# Substitutions in a minibinder against an arsenate reductase family protein

The target was an arsenate reductase family protein from Bacillota, possibly one domain of it: MKTLFICYPKCSTCQKAKKHLIEAAVEFEEQHIVNSTPTSEQLKKYHEMSGLPLKRLFNTSGNSYKALNLKDKFDSLSDQEAYDLLASDGMLIKRPILVLENQVFFGYNKDQWPQ

The starting binder was a helical miniprotein of 93 residues: MSLRRRIRKIRIMRKLRKIKKILDVYNEIAQKGDLSKEELELLKEEMEIINKEFSKVLDEWFEVLKGEEGKEEVEDVDDKISNIFYMIEKQEQ

Folding the sequences together gives this model.
Amino acid sequence: MKTLFICYPKCSTCQKAKKHLIEAAVEFEEQHIVNSTPTSEQLKKYHEMSGLPLKRLFNTSGNSYKALNLKDKFDSLSDQEAYDLLASDGMLIKRPILVLENQVFFGYNKDQWPQ
Amino acid sequence: MSLRRRIRKIRIMRKLRKIKKILDVYNEIAQKGDLSKEELELLKEEMEIINKEFSKVLDEWFEVLKGEEGKEEVEDVDDKISNIFYMIEKQEQ
């Protein structure tokens, strides 16, 4: 499968992450996280491939997260409810997402991404 | 932590706080949603300027603090900028 980089183009962290991939000569397809938001089914798959706790998929610093008062409500969400919520609003999703063959990253980590 | 690194961290955090104060104002302006097309373009131009300033701070943060120390503060500013751009784009549609 082709490497997929999912981001918000105006986000400076996403821009730095994109530069990282280019400098590492990683071939990738780019997907706009708002205009082409991952579906709930895709998010479930990415979550499973990331090995992260479900909360790490959320942009907890974002206006959408705060407006939904998710800090107090998170533990009451089922996994499926969380995936549906993330799919409903691309700004709610932790970005960028890097989808590799056998691993998915949420958020840019300079040390852990392909060098 | 060496004195040089401590001073560089202080400078990075000061720059972030300055940017954040400006973003709080622009966020309020964008949230009202009553901007004309010309006013939206002006705000967009200001946001591009502040985003370039933030991009320089990001470079320094990765170099000096290795993308770790102060991460919550960096992510907060990054997200505020993105949210303001998002609000502008929604109003342009």

The site on the target ran from the loop of Tyr8 to Cys11 into a helix carrying Ser12, Thr13, Gln15 and Lys16. Alongside lay Val34, the stretch from Asn59 to Asn63, Met91, Lys94, Arg95 and Tyr108. The binder met this polar, lysine-rich surface with its second and third helices.

All structures and binding effects described here were computed, not measured. Each candidate was built on the best design so far, called the baseline, and compared with it. Substitutions always refer to binder residues.

## Arg5 to Lys and Asn51 to Met

Arg5 to Lys with Asn51 to Met was a predicted gain for binding. Position 5, on the first helix, made no lasting contact with the target in either form. On the second helix, Asn51 had hydrogen-bonded to the target's Ser12 and Lys10 backbone, whereas methionine lay against Lys10 and Gln15.

Long polar side chains have nonpolar stems, which a flexible methionine can cover. That made Met51 the likelier cause, although it was not tested alone. Both substitutions entered the baseline.

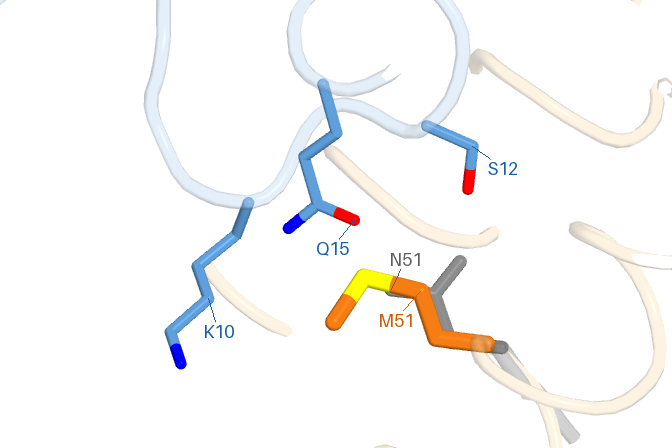
Asn51 to Met, with the old side chain in gray, the new one in orange and the target's Lys10, Ser12 and Gln15 in blue. Throughout, dashed lines are the polar contacts of just the one model drawn; a bond that most other predictions lack is treated as absent in the text.

## Ser82 to Asp and Asn83 to Tyr

The variant carrying Ser82 to Asp and Asn83 to Tyr behaved as a compromised binder in the model. On the third helix, Ser82 had rested against the target's Tyr8 and hydrogen-bonded to Arg95. Aspartate turned that bond into a salt bridge and also touched Cys11, while Tyr83 leaned on the target's Asn63 as asparagine had.

Elsewhere, the binder's Met51 lost its packing and Asp78 lost a bond to the target's Thr13 backbone. Either larger side chain may have unsettled the fit, and both were dropped.

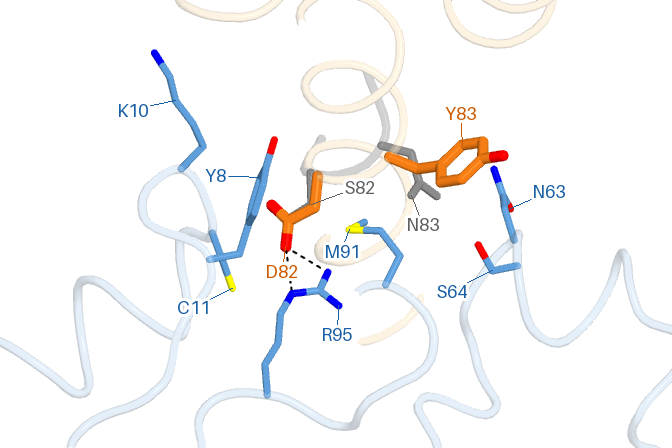
Ser82 to Asp and Asn83 to Tyr, with target residues including Tyr8, Cys11, Asn63 and Arg95.

## Glu53 to Lys

With Glu53 to Lys, predicted binding held steady. Neither side chain at this second-helix position engaged the target, which probably explains why even a charge reversal mattered so little. The baseline kept glutamate.

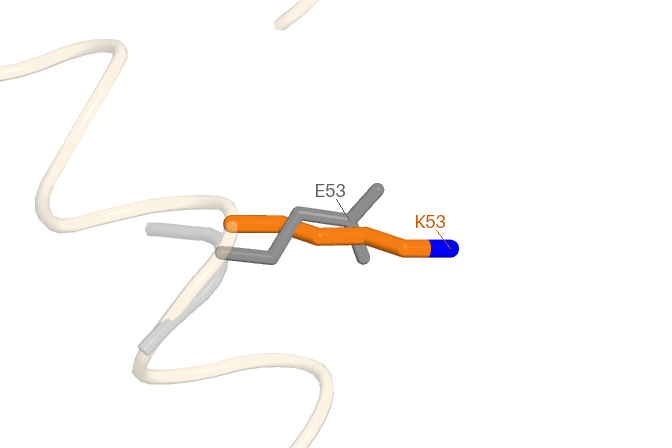
Glu53 to Lys, with no target residue near enough to be drawn.

## Glu48 to Val and Glu89 to Tyr

The binder with Glu48 to Val and Glu89 to Tyr was expected to bind far less avidly than the baseline. Glu48, on the second helix, had formed a salt bridge with the target's Lys10, and Glu89, near the end of the third, had hydrogen-bonded to Tyr8. Valine made no lasting contact, and tyrosine only grazed the target's Asn35.

Removing both carboxylates plausibly loosened this end of the interface, though their shares could not be separated. The pair was discarded.

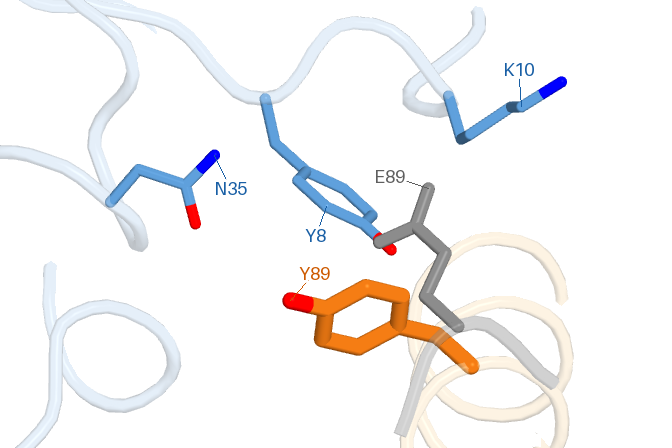
Glu89 to Tyr, near the target's Tyr8, Lys10 and Asn35.

## Asn83 to Ile and Glu89 to Asn

Asn83 to Ile with Glu89 to Asn was a large predicted loss for binding. Isoleucine gave up the packing against the target's Asn63 and merely brushed Ser64 and Met91. Asn89, shorter than glutamate and uncharged, no longer reached the target's Tyr8.

Both steep declines so far had removed the bond from Glu89 to Tyr8, suggesting that it mattered, although a second substitution shared the blame each time. The baseline stood.

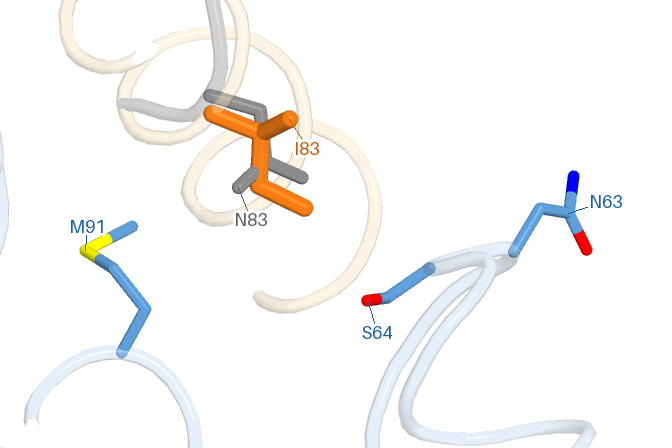
Asn83 to Ile, beside the target's Asn63, Ser64 and Met91.

## Ile81 to His

The Ile81 to His variant was modelled as a binder equivalent to the baseline. Both side chains sat on the third helix at the fringe of the interface, scarcely touching the target's Lys10 and Ser12. So slight a contact apparently left room for different chemistry. Isoleucine was retained.

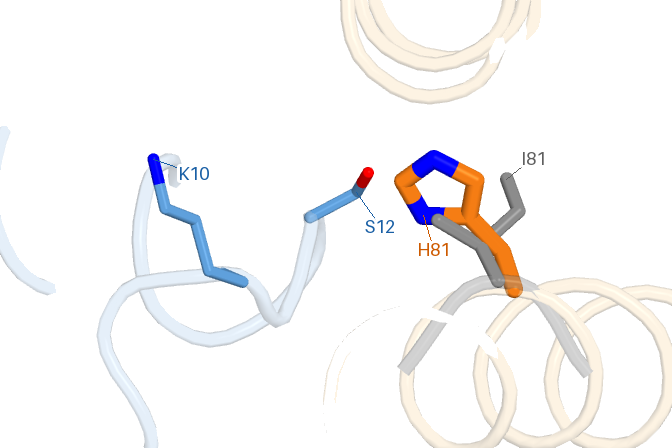
Ile81 to His, near the target's Lys10 and Ser12.

## Glu48 to Gln and Phe62 to Tyr

With Glu48 to Gln and Phe62 to Tyr, computed binding stayed about level. Glutamine gave up the salt bridge to the target's Lys10, leaving only a glancing contact. Tyr62, on the second helix, packed against the target's Tyr108 just as phenylalanine had.

Unless the two effects cancelled, the salt bridge was dispensable, which cast further suspicion on position 89 in the earlier pairing with Val48. Neither substitution was kept.

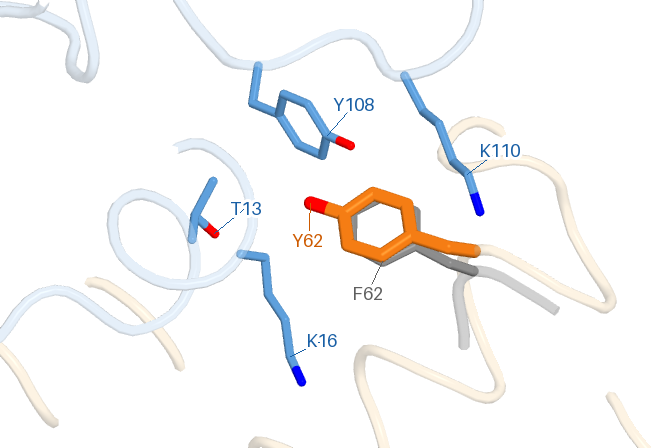
Phe62 to Tyr, with the target's Thr13, Lys16, Tyr108 and Lys110.

## Leu58 to Phe and Asp78 to Glu

The binder with Leu58 to Phe and Asp78 to Glu was predicted to bind much less avidly than the baseline. Leu58, on the second helix, had covered the target's Ser12 and Lys16, and phenylalanine reached Thr13 as well. On the third helix, Asp78 had hydrogen-bonded to the Thr13 side chain and the backbone of Ser12 and Thr13. Glutamate preserved those bonds and added packing against Cys11 and Thr13.

However, the binder's Ser55 lost its bonds to the target's Lys16, and Met51 left Gln15. Two larger side chains converging on one spot may have pushed the second helix out of place. Both were rejected.

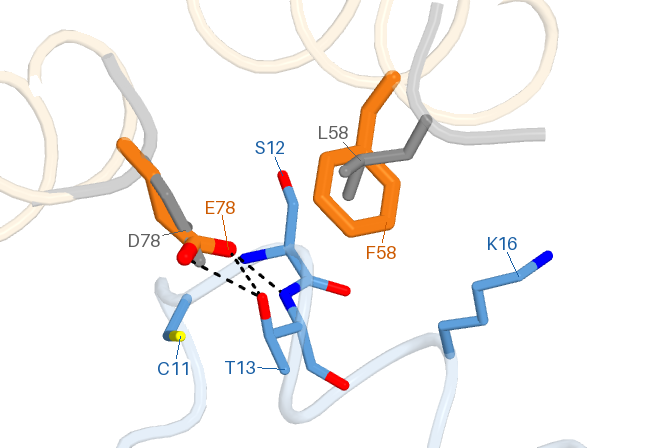
Leu58 to Phe and Asp78 to Glu, around the target's Cys11, Ser12, Thr13 and Lys16.

## Leu58 to Met and Glu75 to Gln

Leu58 to Met with Glu75 to Gln was binding-neutral in the prediction. Methionine, nonpolar and close to leucine in size, covered the same target residues, Ser12 and Lys16. On the third helix, Gln75 replaced a salt bridge to the target's Lys94 with faint contacts to Lys94 and Ser61. That bridge seemed to contribute little, as is common for charge pairs exposed to water. The baseline was unchanged.

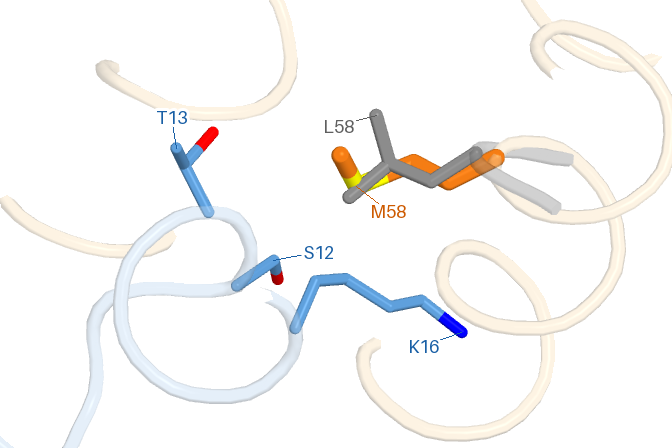
Leu58 to Met, by the target's Ser12, Thr13 and Lys16.

## Asp59 to Asn and Asp78 to Glu

The variant with Asp59 to Asn and Asp78 to Glu came out as a weaker predicted binder. At position 59, on the second helix, a salt bridge to the target's Lys16 became a neutral hydrogen bond. Glu78 again kept the bonds to Ser12 and Thr13 while adding packing, and the binder's Ser55 and Leu58 both lost hold of Lys16.

Ser55 had let go in both candidates containing Glu78, hinting that glutamate was too long here, though the lost charge could also have contributed. Neither was adopted.

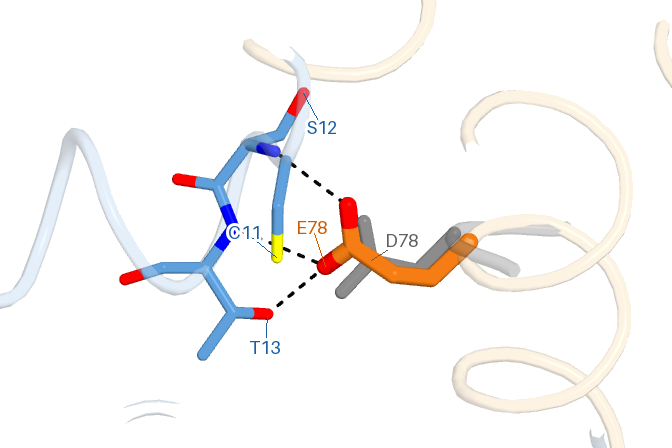
Asp78 to Glu, at the target's Cys11, Ser12 and Thr13.

## Glu75 to Gln and Phe85 to His

With Glu75 to Gln and Phe85 to His, modelled binding weakened. Gln75 again gave up the bridge to the target's Lys94. His85, on the third helix, still lay against the target's Lys10, but the binder's Met51 lost its packing on Lys10 and Gln15.

Since Gln75 had been tolerated earlier, histidine was the likelier culprit, perhaps because its smaller, polar ring covered the lysine stem less well. The pair was set aside.

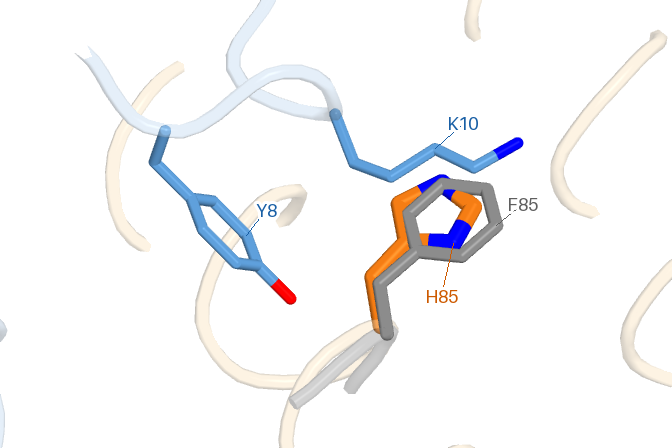
Phe85 to His, next to the target's Tyr8 and Lys10.

## Leu58 to Asn and Phe62 to Lys

The binder with Leu58 to Asn and Phe62 to Lys was expected to hold the target far less avidly than the baseline. Asn58 touched the target's Lys16 but no longer Ser12. Lys62 traded aromatic packing against Tyr108 for marginal contacts with Tyr108 and Lys16, and the binder's Ser55 lost its bonds to Lys16.

The pair stripped away a hydrophobic patch and put positive charge near a target lysine, either of which could explain the decline. It was not carried forward.

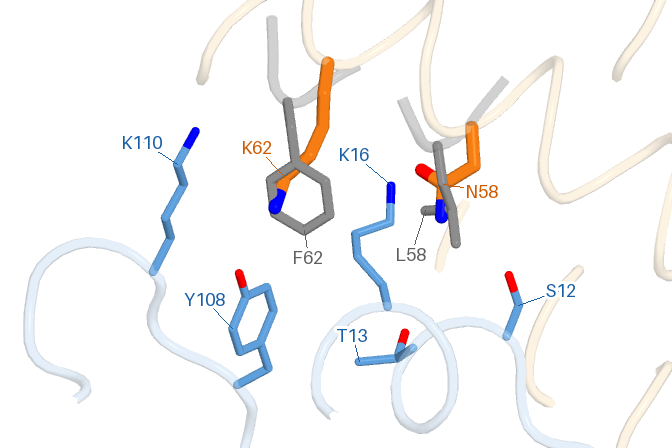
Leu58 to Asn and Phe62 to Lys, with target residues including Ser12, Lys16 and Tyr108.

## Ile81 to Ala and Phe85 to Leu

Ile81 to Ala with Phe85 to Leu was a computed loss for binding. Alanine gave up isoleucine's slight contacts, while Leu85 still packed against the target's Lys10. That lysine switched its salt bridge from the binder's Glu48 to Glu89, and Met51 lost its packing against Lys10 and Gln15.

Met51 had also slipped with His85, so phenylalanine may have helped organize this region, although the shortening at position 81 could have played a part. The baseline remained.

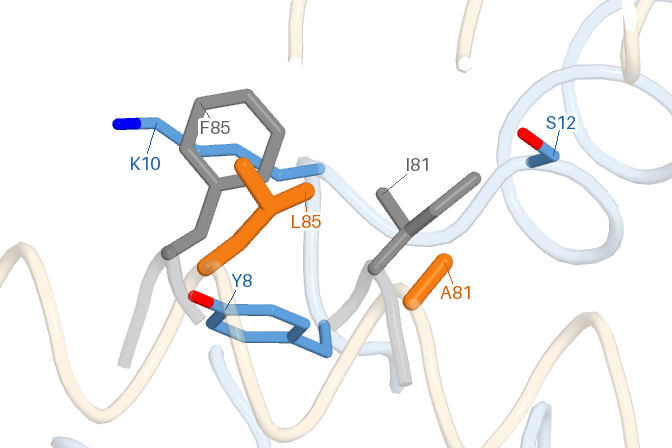
Ile81 to Ala and Phe85 to Leu, near the target's Tyr8, Lys10 and Ser12.

## Asp79 to Asn

The Asp79 to Asn variant behaved as an improved binder in the prediction. On the third helix, aspartate had hydrogen-bonded to the target's Asn59, touched Gly62 and formed a salt bridge with Arg95. Asparagine hydrogen-bonded to both Asn59 and Arg95 and nestled against Ser61 and Gly62. The binder's Asn83 also gained a bond to the target's Asn63.

A neutral amide can both donate and accept hydrogen bonds and costs less to remove from water than a carboxylate, which may have suited this snug spot. As the only substitution, Asn79 accounted for the gain, and it joined the baseline.

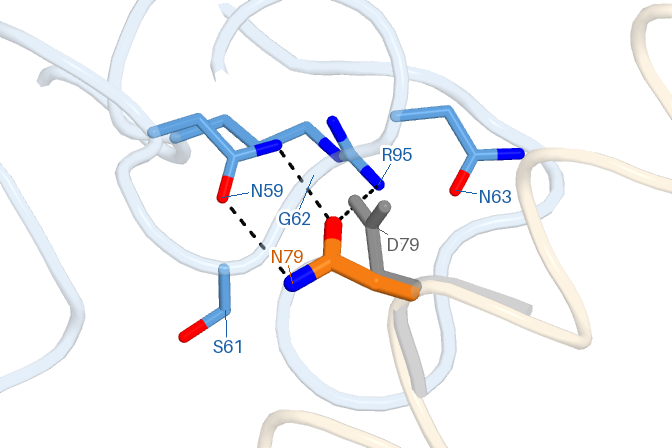
Asp79 to Asn, among the target's Asn59, Ser61, Gly62, Asn63 and Arg95.

## Ser55 to Asn and Asn83 to Asp

With Ser55 to Asn and Asn83 to Asp, predicted binding improved. On the second helix, Ser55 had hydrogen-bonded to the target's Lys16, whereas asparagine bonded to Ser12 and Gln15. Asp83 kept the packing against the target's Asn63 and now hydrogen-bonded to its backbone. The binder's Phe62 gained contact with Lys16, while Asp78 lost its bond to the Thr13 backbone.

Asn55 may have anchored its helix better, and a carboxylate is a good partner for a backbone NH. Neither could be credited alone, and both entered the baseline.

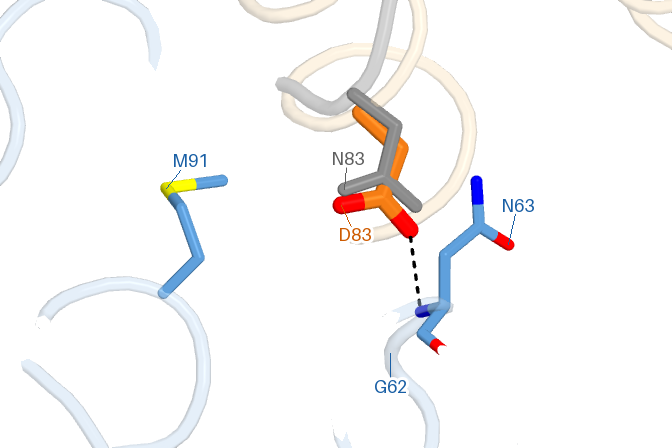
Asn83 to Asp, beside the target's Gly62, Asn63 and Met91.

## Asn79 to Gln

The binder with Asn79 to Gln was predicted to bind less avidly than the baseline. Glutamine kept the bonds to the target's Asn59 and Arg95 and the packing against Ser61 and Gly62. The binder's Asp78 gained contacts with Ser12 and Thr13, while Glu75 lost its seemingly expendable bridge to Lys94.

These contacts did not clearly explain the decline, though the longer side chain may have been strained. Asparagine stayed.

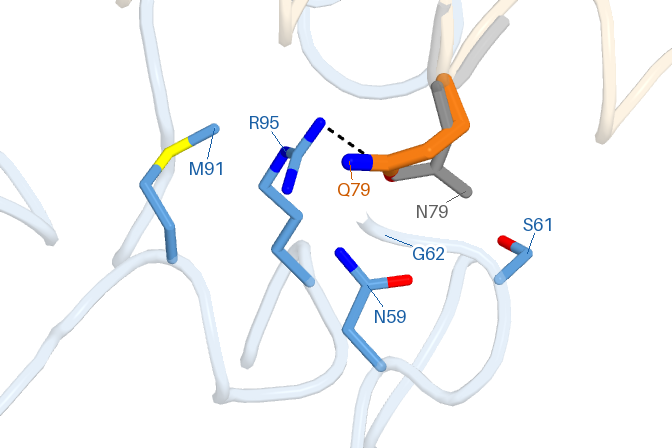
Asn79 to Gln, with the target's Asn59, Ser61, Gly62, Met91 and Arg95.

## The resulting design

The best design carried Arg5 to Lys, Asn51 to Met, Ser55 to Asn, Asp79 to Asn and Asn83 to Asp. It was predicted to bind far better than the starting binder, with a confidently modelled interface.

Its sequence was: MSLRKRIRKIRIMRKLRKIKKILDVYNEIAQKGDLSKEELELLKEEMEIIMKEFNKVLDEWFEVLKGEEGKEEVEDVDNKISDIFYMIEKQEQ

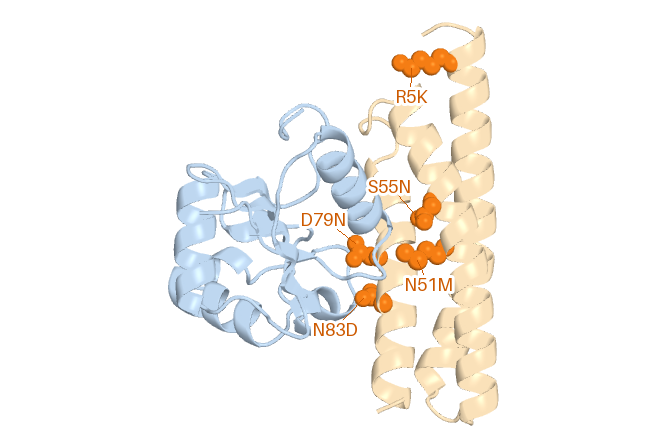
The whole final complex, with the target in pale blue, the binder in pale orange and side chains that differ from the start as orange spheres.

## What this target wants from a binder

On the binder's second helix, the predictions favored nonpolar cover: methionine at 51 over the target's Lys10 to Gln15, leucine or methionine at 58 over Ser12 and Lys16, and an aromatic ring at 62 against Tyr108. Among these, Asn55 bonded to the target's Ser12 and Gln15, and Asp59 paired with Lys16.

On the third helix, they favored short polar side chains: Asp78 at the target's Ser12 and Thr13, Asn79 at Asn59 and Arg95, Ser82 at Tyr8 and Arg95, and Asp83 at Asn63. Further along, Phe85 on the target's Lys10 and Glu89 on Tyr8 looked worth preserving. The binder's Phe54 and Tyr86 also made contacts but were never varied.

The predictions disfavored extra bulk at binder positions 58, 78, 79, 82 and 83, polar replacements for the patch at 58 and 62, and the removal of Phe85 or Glu89. Of these preferences, only those at 79 rested on single substitutions. Position 53 tolerated lysine, 81 tolerated histidine, and the salt bridges from 48 and 75 appeared optional. Overall, the models rewarded a close fit of size and polarity more than added charge pairs or contacts.